A phenylalanine stands out among the leucines, methionines and arginines on a largely helical face of the target, a TetR family transcriptional regulator from Actinomycetes. All the structures and binding outcomes here are computed, and none is measured.

Target sequence: MTQPKPNDPDADPSPQPARTPNDPDADPSPQPTRRRAPSMSPEARRAMIVHVTLPLVAEYGAAVKTSQIAAAAGIGEATIFRVFKDKDELLEACIAEALRPDNVVEAIRAIPLEISLHERLHEAAAAMEAHMDRMGRVLGAMHASGFRSGPRNRSDASGQPHQRDDASGQPHQRDDASGQPRERGGRVAGIAATRAALAELFAPEQPALRLPADQLAGVLLDLLFARSRRPDAGSEPICVASLIELFLHGAFDQAKPPAEFQGGA

Starting binder: SSSSSPEPGISDVAFIIFFNGFDPEENPEDFKELIKVIFEEYDEDTRKEILEILRLFLNGQGFENPEELIKEIEEGI

Here is the predicted structure of the unmutated complex.
Amino acid sequence: MTQPKPNDPDADPSPQPARTPNDPDADPSPQPTRRRAPSMSPEARRAMIVHVTLPLVAEYGAAVKTSQIAAAAGIGEATIFRVFKDKDELLEACIAEALRPDNVVEAIRAIPLEISLHERLHEAAAAMEAHMDRMGRVLGAMHASGFRSGPRNRSDASGQPHQRDDASGQPHQRDDASGQPRERGGRVAGIAATRAALAELFAPEQPALRLPADQLAGVLLDLLFARSRRPDAGSEPICVASLIELFLHGAFDQAKPPAEFQGGA
Amino acid sequence: SSSSSPEPGISDVAFIIFFNGFDPEENPEDFKELIKVIFEEYDEDTRKEILEILRLFLNGQGFENPEELIKEIEEGI
């Protein structure tokens, strides 16, 4: 009994003539030859393929083969190219997805406020580090594999492939019709959204903070990023937990510190 | 799978773009100056690698004209 891979054919010509009570004279051959797969919008199918492809891109960069992608996604190569013009478009979509801050924003917002502020900030730092690692692996693998993204990626805002006749090399604007560049919502708003999500983690301690939570979130982001950039030739960087501990001793109004930070005992 | 840490130049690009608050489209001169300062730490071959990675990043973020910005950085270095 095959849950038929609906690659099946209209070439199922030998029906079970013993058991066709419902449609023998209705010419059942016009039935859809394959069971209709779950109806997935083209956008949802693109997203599924990108998410499956990202680990392969992180490992192989542009050398990943579409047959590997198809196998990993459990689909045929033809299905990939129903929603992507070519492999380059798929790889560019993978780069864009790896660079999206939305996953880190969602991870930070999912952190329970019932755990301590130190624990909340440590979990947020871990989420940001994972995002930076993913970006670095994808960008590094694409670079190492020789992928060249350039003016050829001048699709209009609808994602429609653009002809490559850029003799001037000047891209024309085809962001969405609102004039809002997608990257502005992704780049600057992504940093702002990450900072805002981090600031929300301070809510239970808001009355005790010495600076607005937004400013404290910005300072913490700067410290975490500077830490990640520090050369480690010969010395270990301060661990994230200790950096957060040091930061928190400066984050509270000294007249009203929480009990967990009173002390200098 | 276990991937190695990003190359040092990748970390610097990530620092420049994600956390330093510069927006290359709104403050291109400040962005170029920061890159120039960072490039002082690297030899010519590493600078070229950083620029290629930066190009991938700018295109991935959908910057309107990343090649012109890259060219201006190259000429300033």

That phenylalanine is the target's Phe225, which meets Phe15 and Phe19 on the binder's first helix. The binder's third helix lies against Leu99, Leu139 and His143, while its acidic residues pair with Arg187 and Arg229. Throughout, residues numbered up to 77 are the binder's, and higher numbers are the target's. Each round mutates the baseline, the best design so far.

What does N20L do on the first helix? Asn20 has no steady contact with the target. The variant scores above the starting design and becomes the baseline. Leu20 packs against Leu221 and Phe225, and the pose shifts, bringing Phe15 onto Met128. Leucine probably suits these nonpolar neighbors better than a polar amide does.

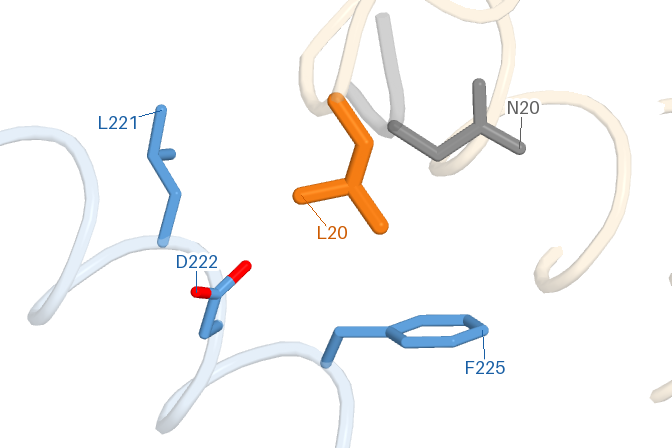
N20L near Leu221 and Phe225, with the old binder laid onto the new pose, the old side chain gray, the new one orange and target residues blue. In every panel, a dashed line is a polar contact in that particular model; the description keeps to bonds found in a majority of the models.

How does F19L/E52R fare? Phe19 sits among Val104, Met128, Met132 and Thr194, and Glu52, on the third helix, rests on His143. The pair ranks far worse and is dropped. No reliable pose emerges. Leucine may underfill the ring's pocket, but the arginine could also be responsible.

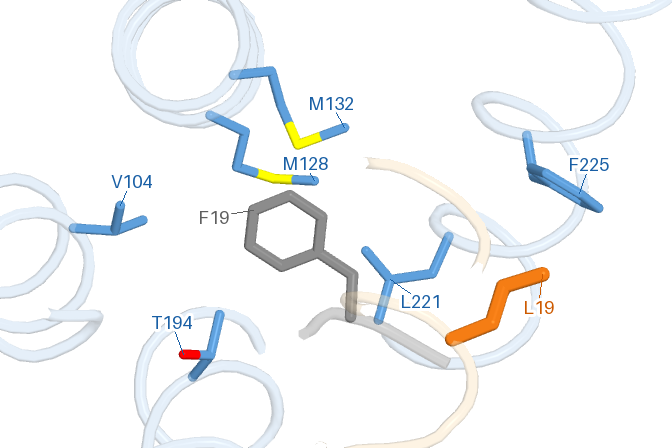
F19L, laid onto the earlier pose, among Val104, Met128, Met132 and Thr194.

What about E52H alone? Glu52's contact is again His143. This variant is a poorer predicted binder, so the baseline stands. His52 hydrogen-bonds to His143 and the backbone of Phe147, but the pose moves, separating Asp12 from Phe225 and Phe15 from Met128. Those losses may outweigh the new bonds.

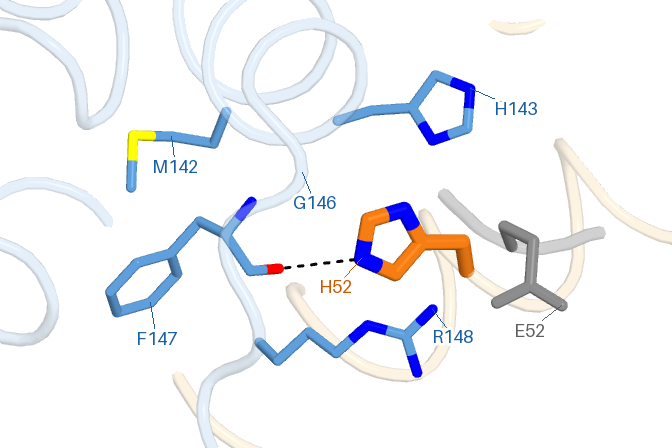
E52H beside His143 and Phe147.

What happens with I53Y/N59W/Q61F on the third helix? Ile53 lies against Leu139 and His143, Asn59 grazes Ser149, and Gln61 hydrogen-bonds to the backbone of Leu99. The trio scores below the baseline and is set aside. Tyr53 keeps the same partners, Trp59 rests on Ser149, and Phe61 reaches Leu99, Arg187 and Ile191. However, the backbone bond and Asp23's salt bridge to Arg187 disappear, and the added bulk apparently does not compensate.

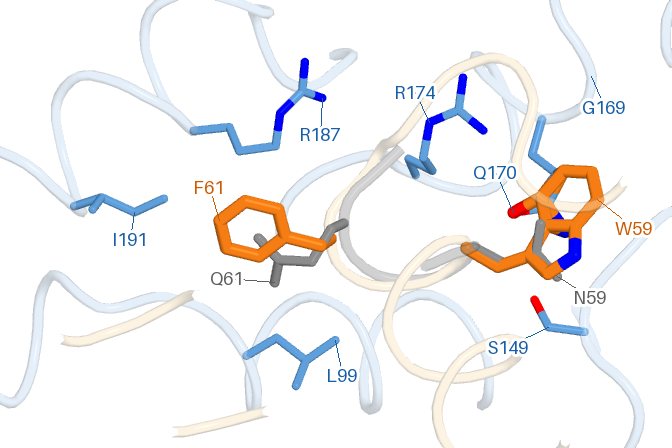
N59W/Q61F near Leu99, Ser149, Arg187 and Ile191.

How does the design respond to F19Y/E25I/F57L? Phe19 occupies its pocket, Glu25 touches Gly186 from a loop, and Phe57, on the third helix, contacts Leu99, Met135 and Leu139. The result is far inferior by the score and is discarded. Without a dependable pose, the cause cannot be traced, although altering both interface rings at once may be too disruptive.

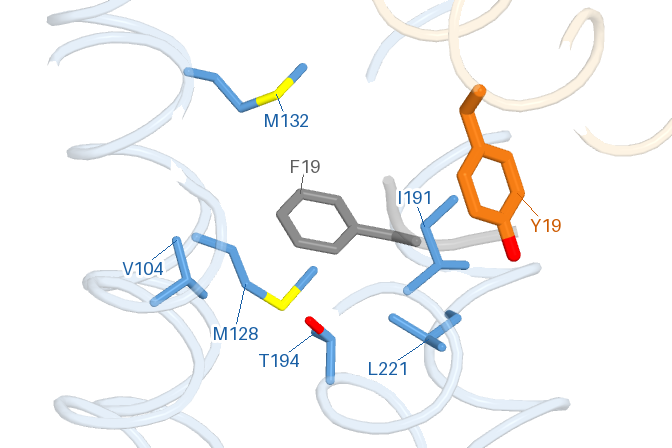
F19Y, laid onto the earlier pose, near Val104, Met128, Met132 and Thr194.

What follows from S11A/D12S on the first helix? Ser11 brushes Met132, while Asp12 lies against Phe225 and forms a salt bridge with Arg229. The change is computed to be unfavorable and is not kept. Ala11 has no lasting contact, Ser12 only skims Ser228 and Arg229, and the pose shifts. The lost charge pair is a plausible cause.

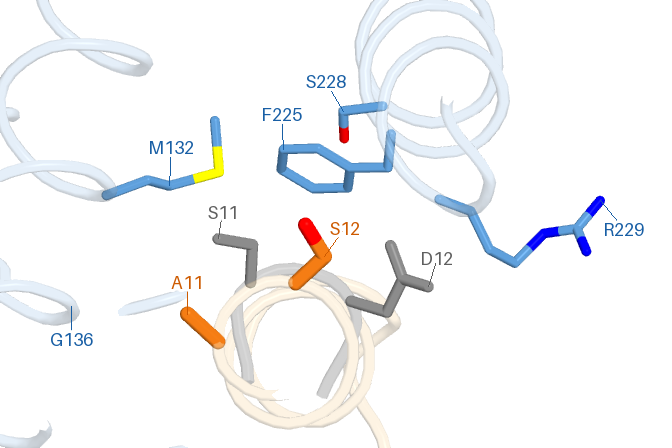
S11A/D12S near Met132, Phe225, Ser228 and Arg229.

What does E25V do in the loop? Glu25 touches Gly186 in the baseline and pairs with Arg187 in the starting design. Valine ranks worse, so glutamate stays. Val25 finds no steady partner, and the shifted pose draws Asp12 away from Phe225. An acid near Arg187 may help position the binder.

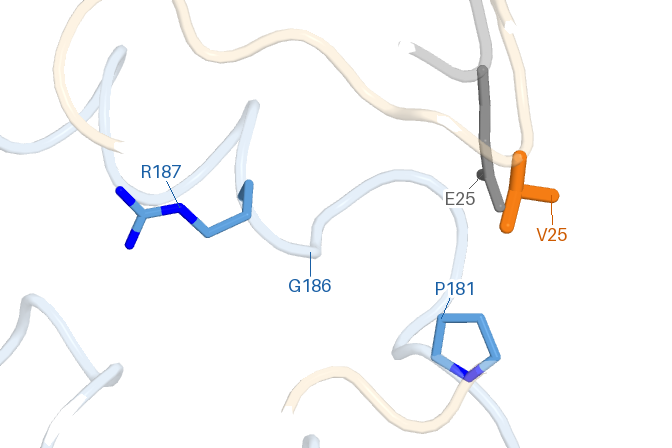
E25V near Gly186 and Arg187.

Where does D12Q/F19S/V37D land? Asp12 pairs with Arg229, Phe19 fills its pocket, and Val37, on the second helix, grazes Arg229. The variant falls below the baseline by the score and is left behind. In a shifted pose, Gln12 hydrogen-bonds to the backbone of Ser228, Ser19 touches only Phe225, and Asp37 still just grazes Arg229. Both the vacated pocket and the missing salt bridge could contribute.

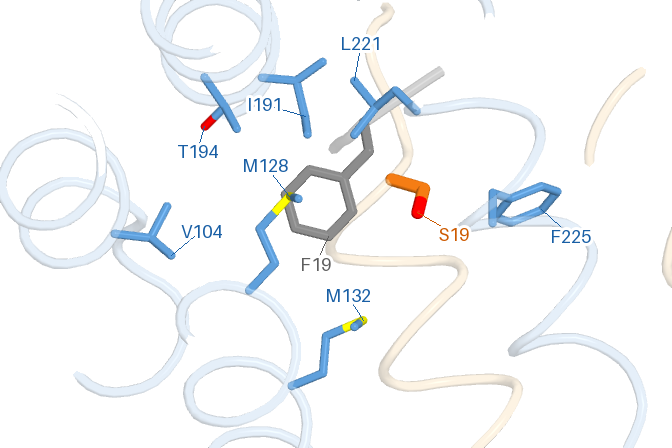
F19S with Val104, Met128, Met132 and Phe225.

What comes of G60F/G62E? Gly60, on the third helix, barely reaches Ile95, Ala96 and Leu99, and Gly62, in the following loop, skims Gly186. This is a better predicted binder and becomes the baseline. Phe60 packs against Glu92, Ile95, Ala96 and Ser149, while Glu62 lightly touches Arg187. The ring seems to cover surface that glycine leaves bare, though neither mutation is tested alone.

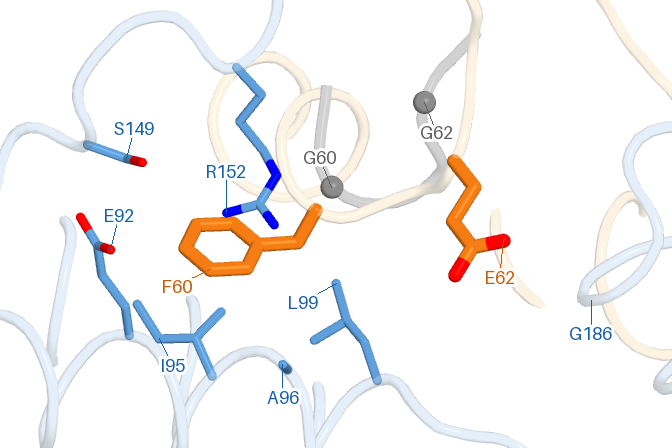
G60F/G62E near Glu92, Ile95, Ala96, Ser149 and Gly186.

How does F19Y/E64R compare? Phe19 holds its usual pocket, and Glu64, in a loop, brushes Arg184. The pair ranks worse, leaving the baseline unchanged. Tyr19 stays against Met128, Met132 and Thr194 but trades Val104 for Leu221, and Arg64 has no steady contact. The hydroxyl may fit poorly in a mostly nonpolar pocket, or Arg184 may repel the new charge.

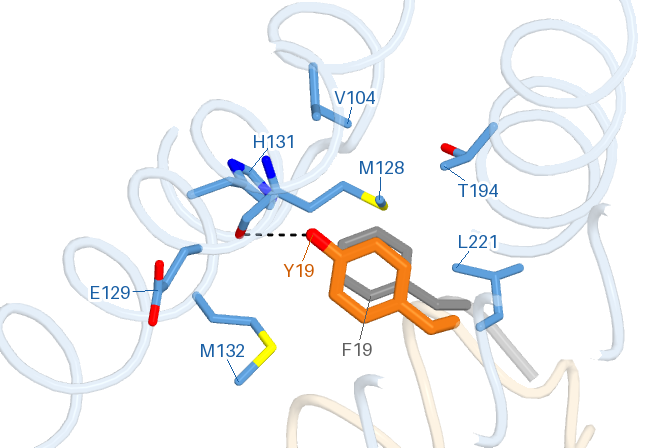
F19Y among Val104, Met128, Met132, Thr194 and Leu221.

What is the effect of A14R/F18K/E49D? On the first helix, Ala14 contacts Met132 and Met135, and Phe18 contacts Leu99, Pro101 and Met135; on the third, Glu49 grazes His143. The combination scores far below the baseline and is dropped. Arg14 pairs with Asp133, Lys18 hydrogen-bonds to Ser228, and Asp49 to His143, but the binder moves and loses Asp12's salt bridge. Long, charged side chains may push the first helix out of its hydrophobic seat.

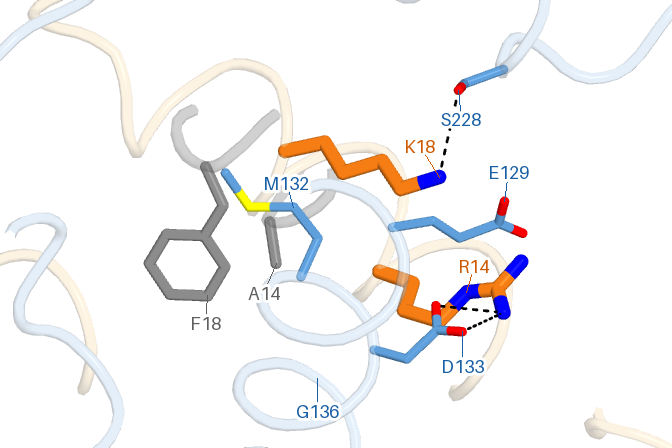
A14R/F18K near Met132, Asp133 and Ser228, with the old binder laid onto the new pose.

And S11K/F18Q/Q61M? Ser11 brushes Met132, Phe18 lies on Leu99, Pro101 and Met135, and Gln61 now only skims Leu99 and Arg187. The set is computed to be favorable and is carried forward. Lys11 packs on Met132 and forms a salt bridge with Asp133. Gln18 hydrogen-bonds to His131 and the backbone of Leu99, and Met61 settles against Leu99 and Arg187. Each appears to complement its surroundings, so the credit cannot be divided.

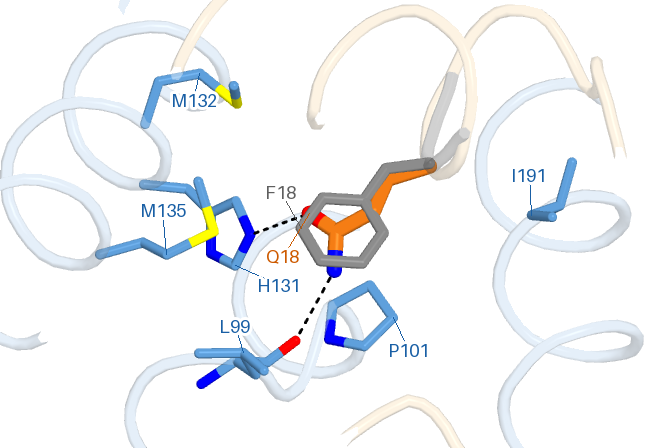
F18Q near Leu99, Pro101, His131 and Met135.

What does I53M/N59V bring to the third helix? Ile53 contacts Leu139 and His143, and Asn59 grazes Ser149. Superior by the score, this variant becomes the baseline. Met53 keeps both partners and adds Gly140, while Val59 only brushes Ser149 and Arg154. Flexible methionine may follow this surface more closely, though valine could contribute too.

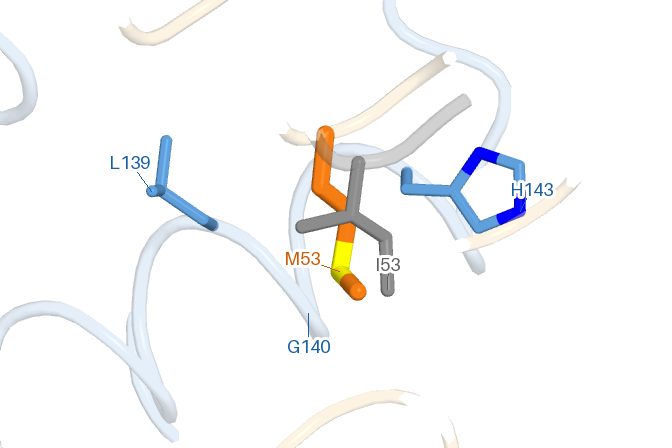
I53M against Leu139, Gly140 and His143.

How does F15S/F60Q turn out? Phe15 nestles among Met128, Met132, Leu224 and Phe225, and Phe60 covers Glu92, Ile95 and Ala96. The variant is a far poorer predicted binder, and both rings stay. Ser15 touches Phe225 and hydrogen-bonds to Ser228, Gln60 makes only glancing contacts, and the pose shifts. Lost hydrophobic packing on both helices is the likely explanation.

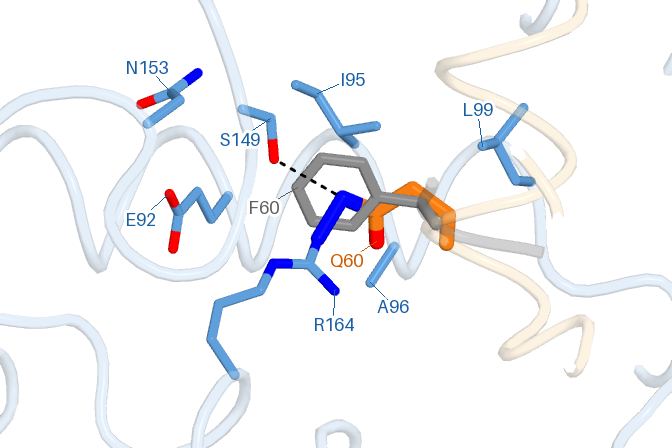
F60Q near Glu92, Ile95, Ala96 and Leu99.

What changes with D12T/Q18R/E67D? Asp12 pairs with Arg229, Gln18 bonds to Leu99 and His131, and Glu67, on the fourth helix, grazes Pro151. The variant ranks worse and is not adopted. Arg18 preserves both hydrogen bonds, Asp67 has no steady contact, and Thr12 keeps Phe225 but loses Arg229. The missing salt bridge is again a suspect.

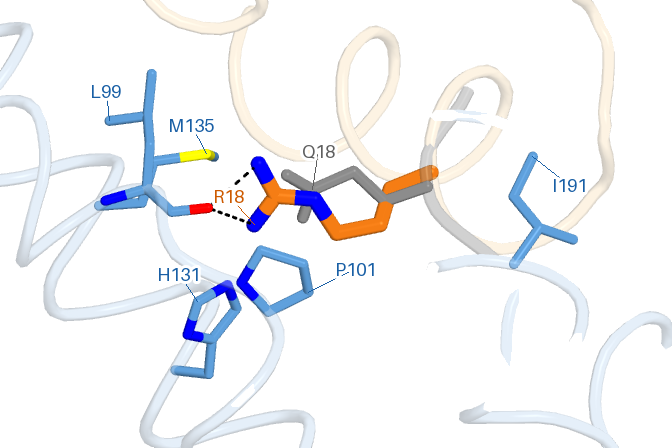
Q18R near Leu99, Pro101 and His131.

What happens under E7Y/E26F? Glu7, on the first helix, rests against Gly136 and Arg137, and Glu26, in a loop, brushes Val188. The pair scores far below the baseline and is discarded. Tyr7 moves onto Gly140, Ala141 and Ala144, Phe26 only skims Arg187, and the shifted pose breaks Lys11's salt bridge. Removing acids near target arginines may add to the cost.

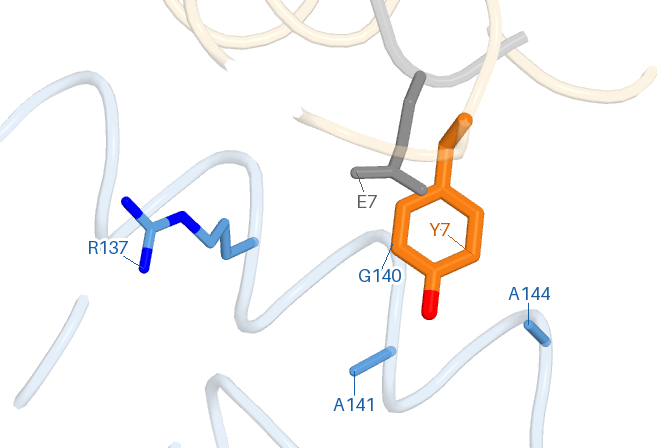
E7Y near Arg137, Gly140, Ala141 and Ala144, with the old binder laid onto the new pose.

The best design overall carries S11K/F18Q/N20L/I53M/N59V/G60F/Q61M/G62E. It ranks far better than the start, and its interface is predicted with confidence.

Final binder: SSSSSPEPGIKDVAFIIQFLGFDPEENPEDFKELIKVIFEEYDEDTRKEILEMLRLFLVFMEFENPEELIKEIEEGI

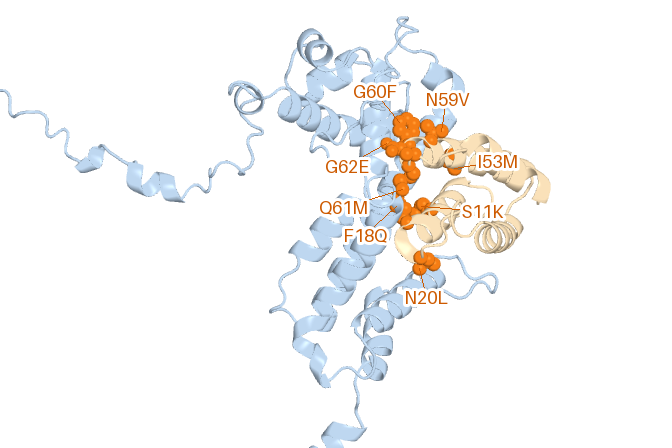
The final complex, with the target pale blue, the binder pale orange and side chains that differ from the start as orange spheres.

For this target, the predictions favor a hydrophobic center built from two binder helices. The first supplies Phe15, Phe19 and Leu20 to the surface around Met128, Met132, Leu221 and Phe225. The third lays Met53, Leu56, Phe57, Phe60 and Met61 along the stretch from His143 and Leu139 to Leu99 and Ile95. Around this center, they favor matched polar groups: Lys11 for Asp133, Asp12 for Arg229, Glu25 for Arg187, and Gln18 for His131 and the Leu99 backbone.

They disfavor variants that replace Phe15 or Phe19, remove the charge at 12 or 25, or gain hydrogen bonds while displacing the first helix. Only the effects of N20L, E52H and E25V are isolated, so the other preferences are inferences from grouped mutations.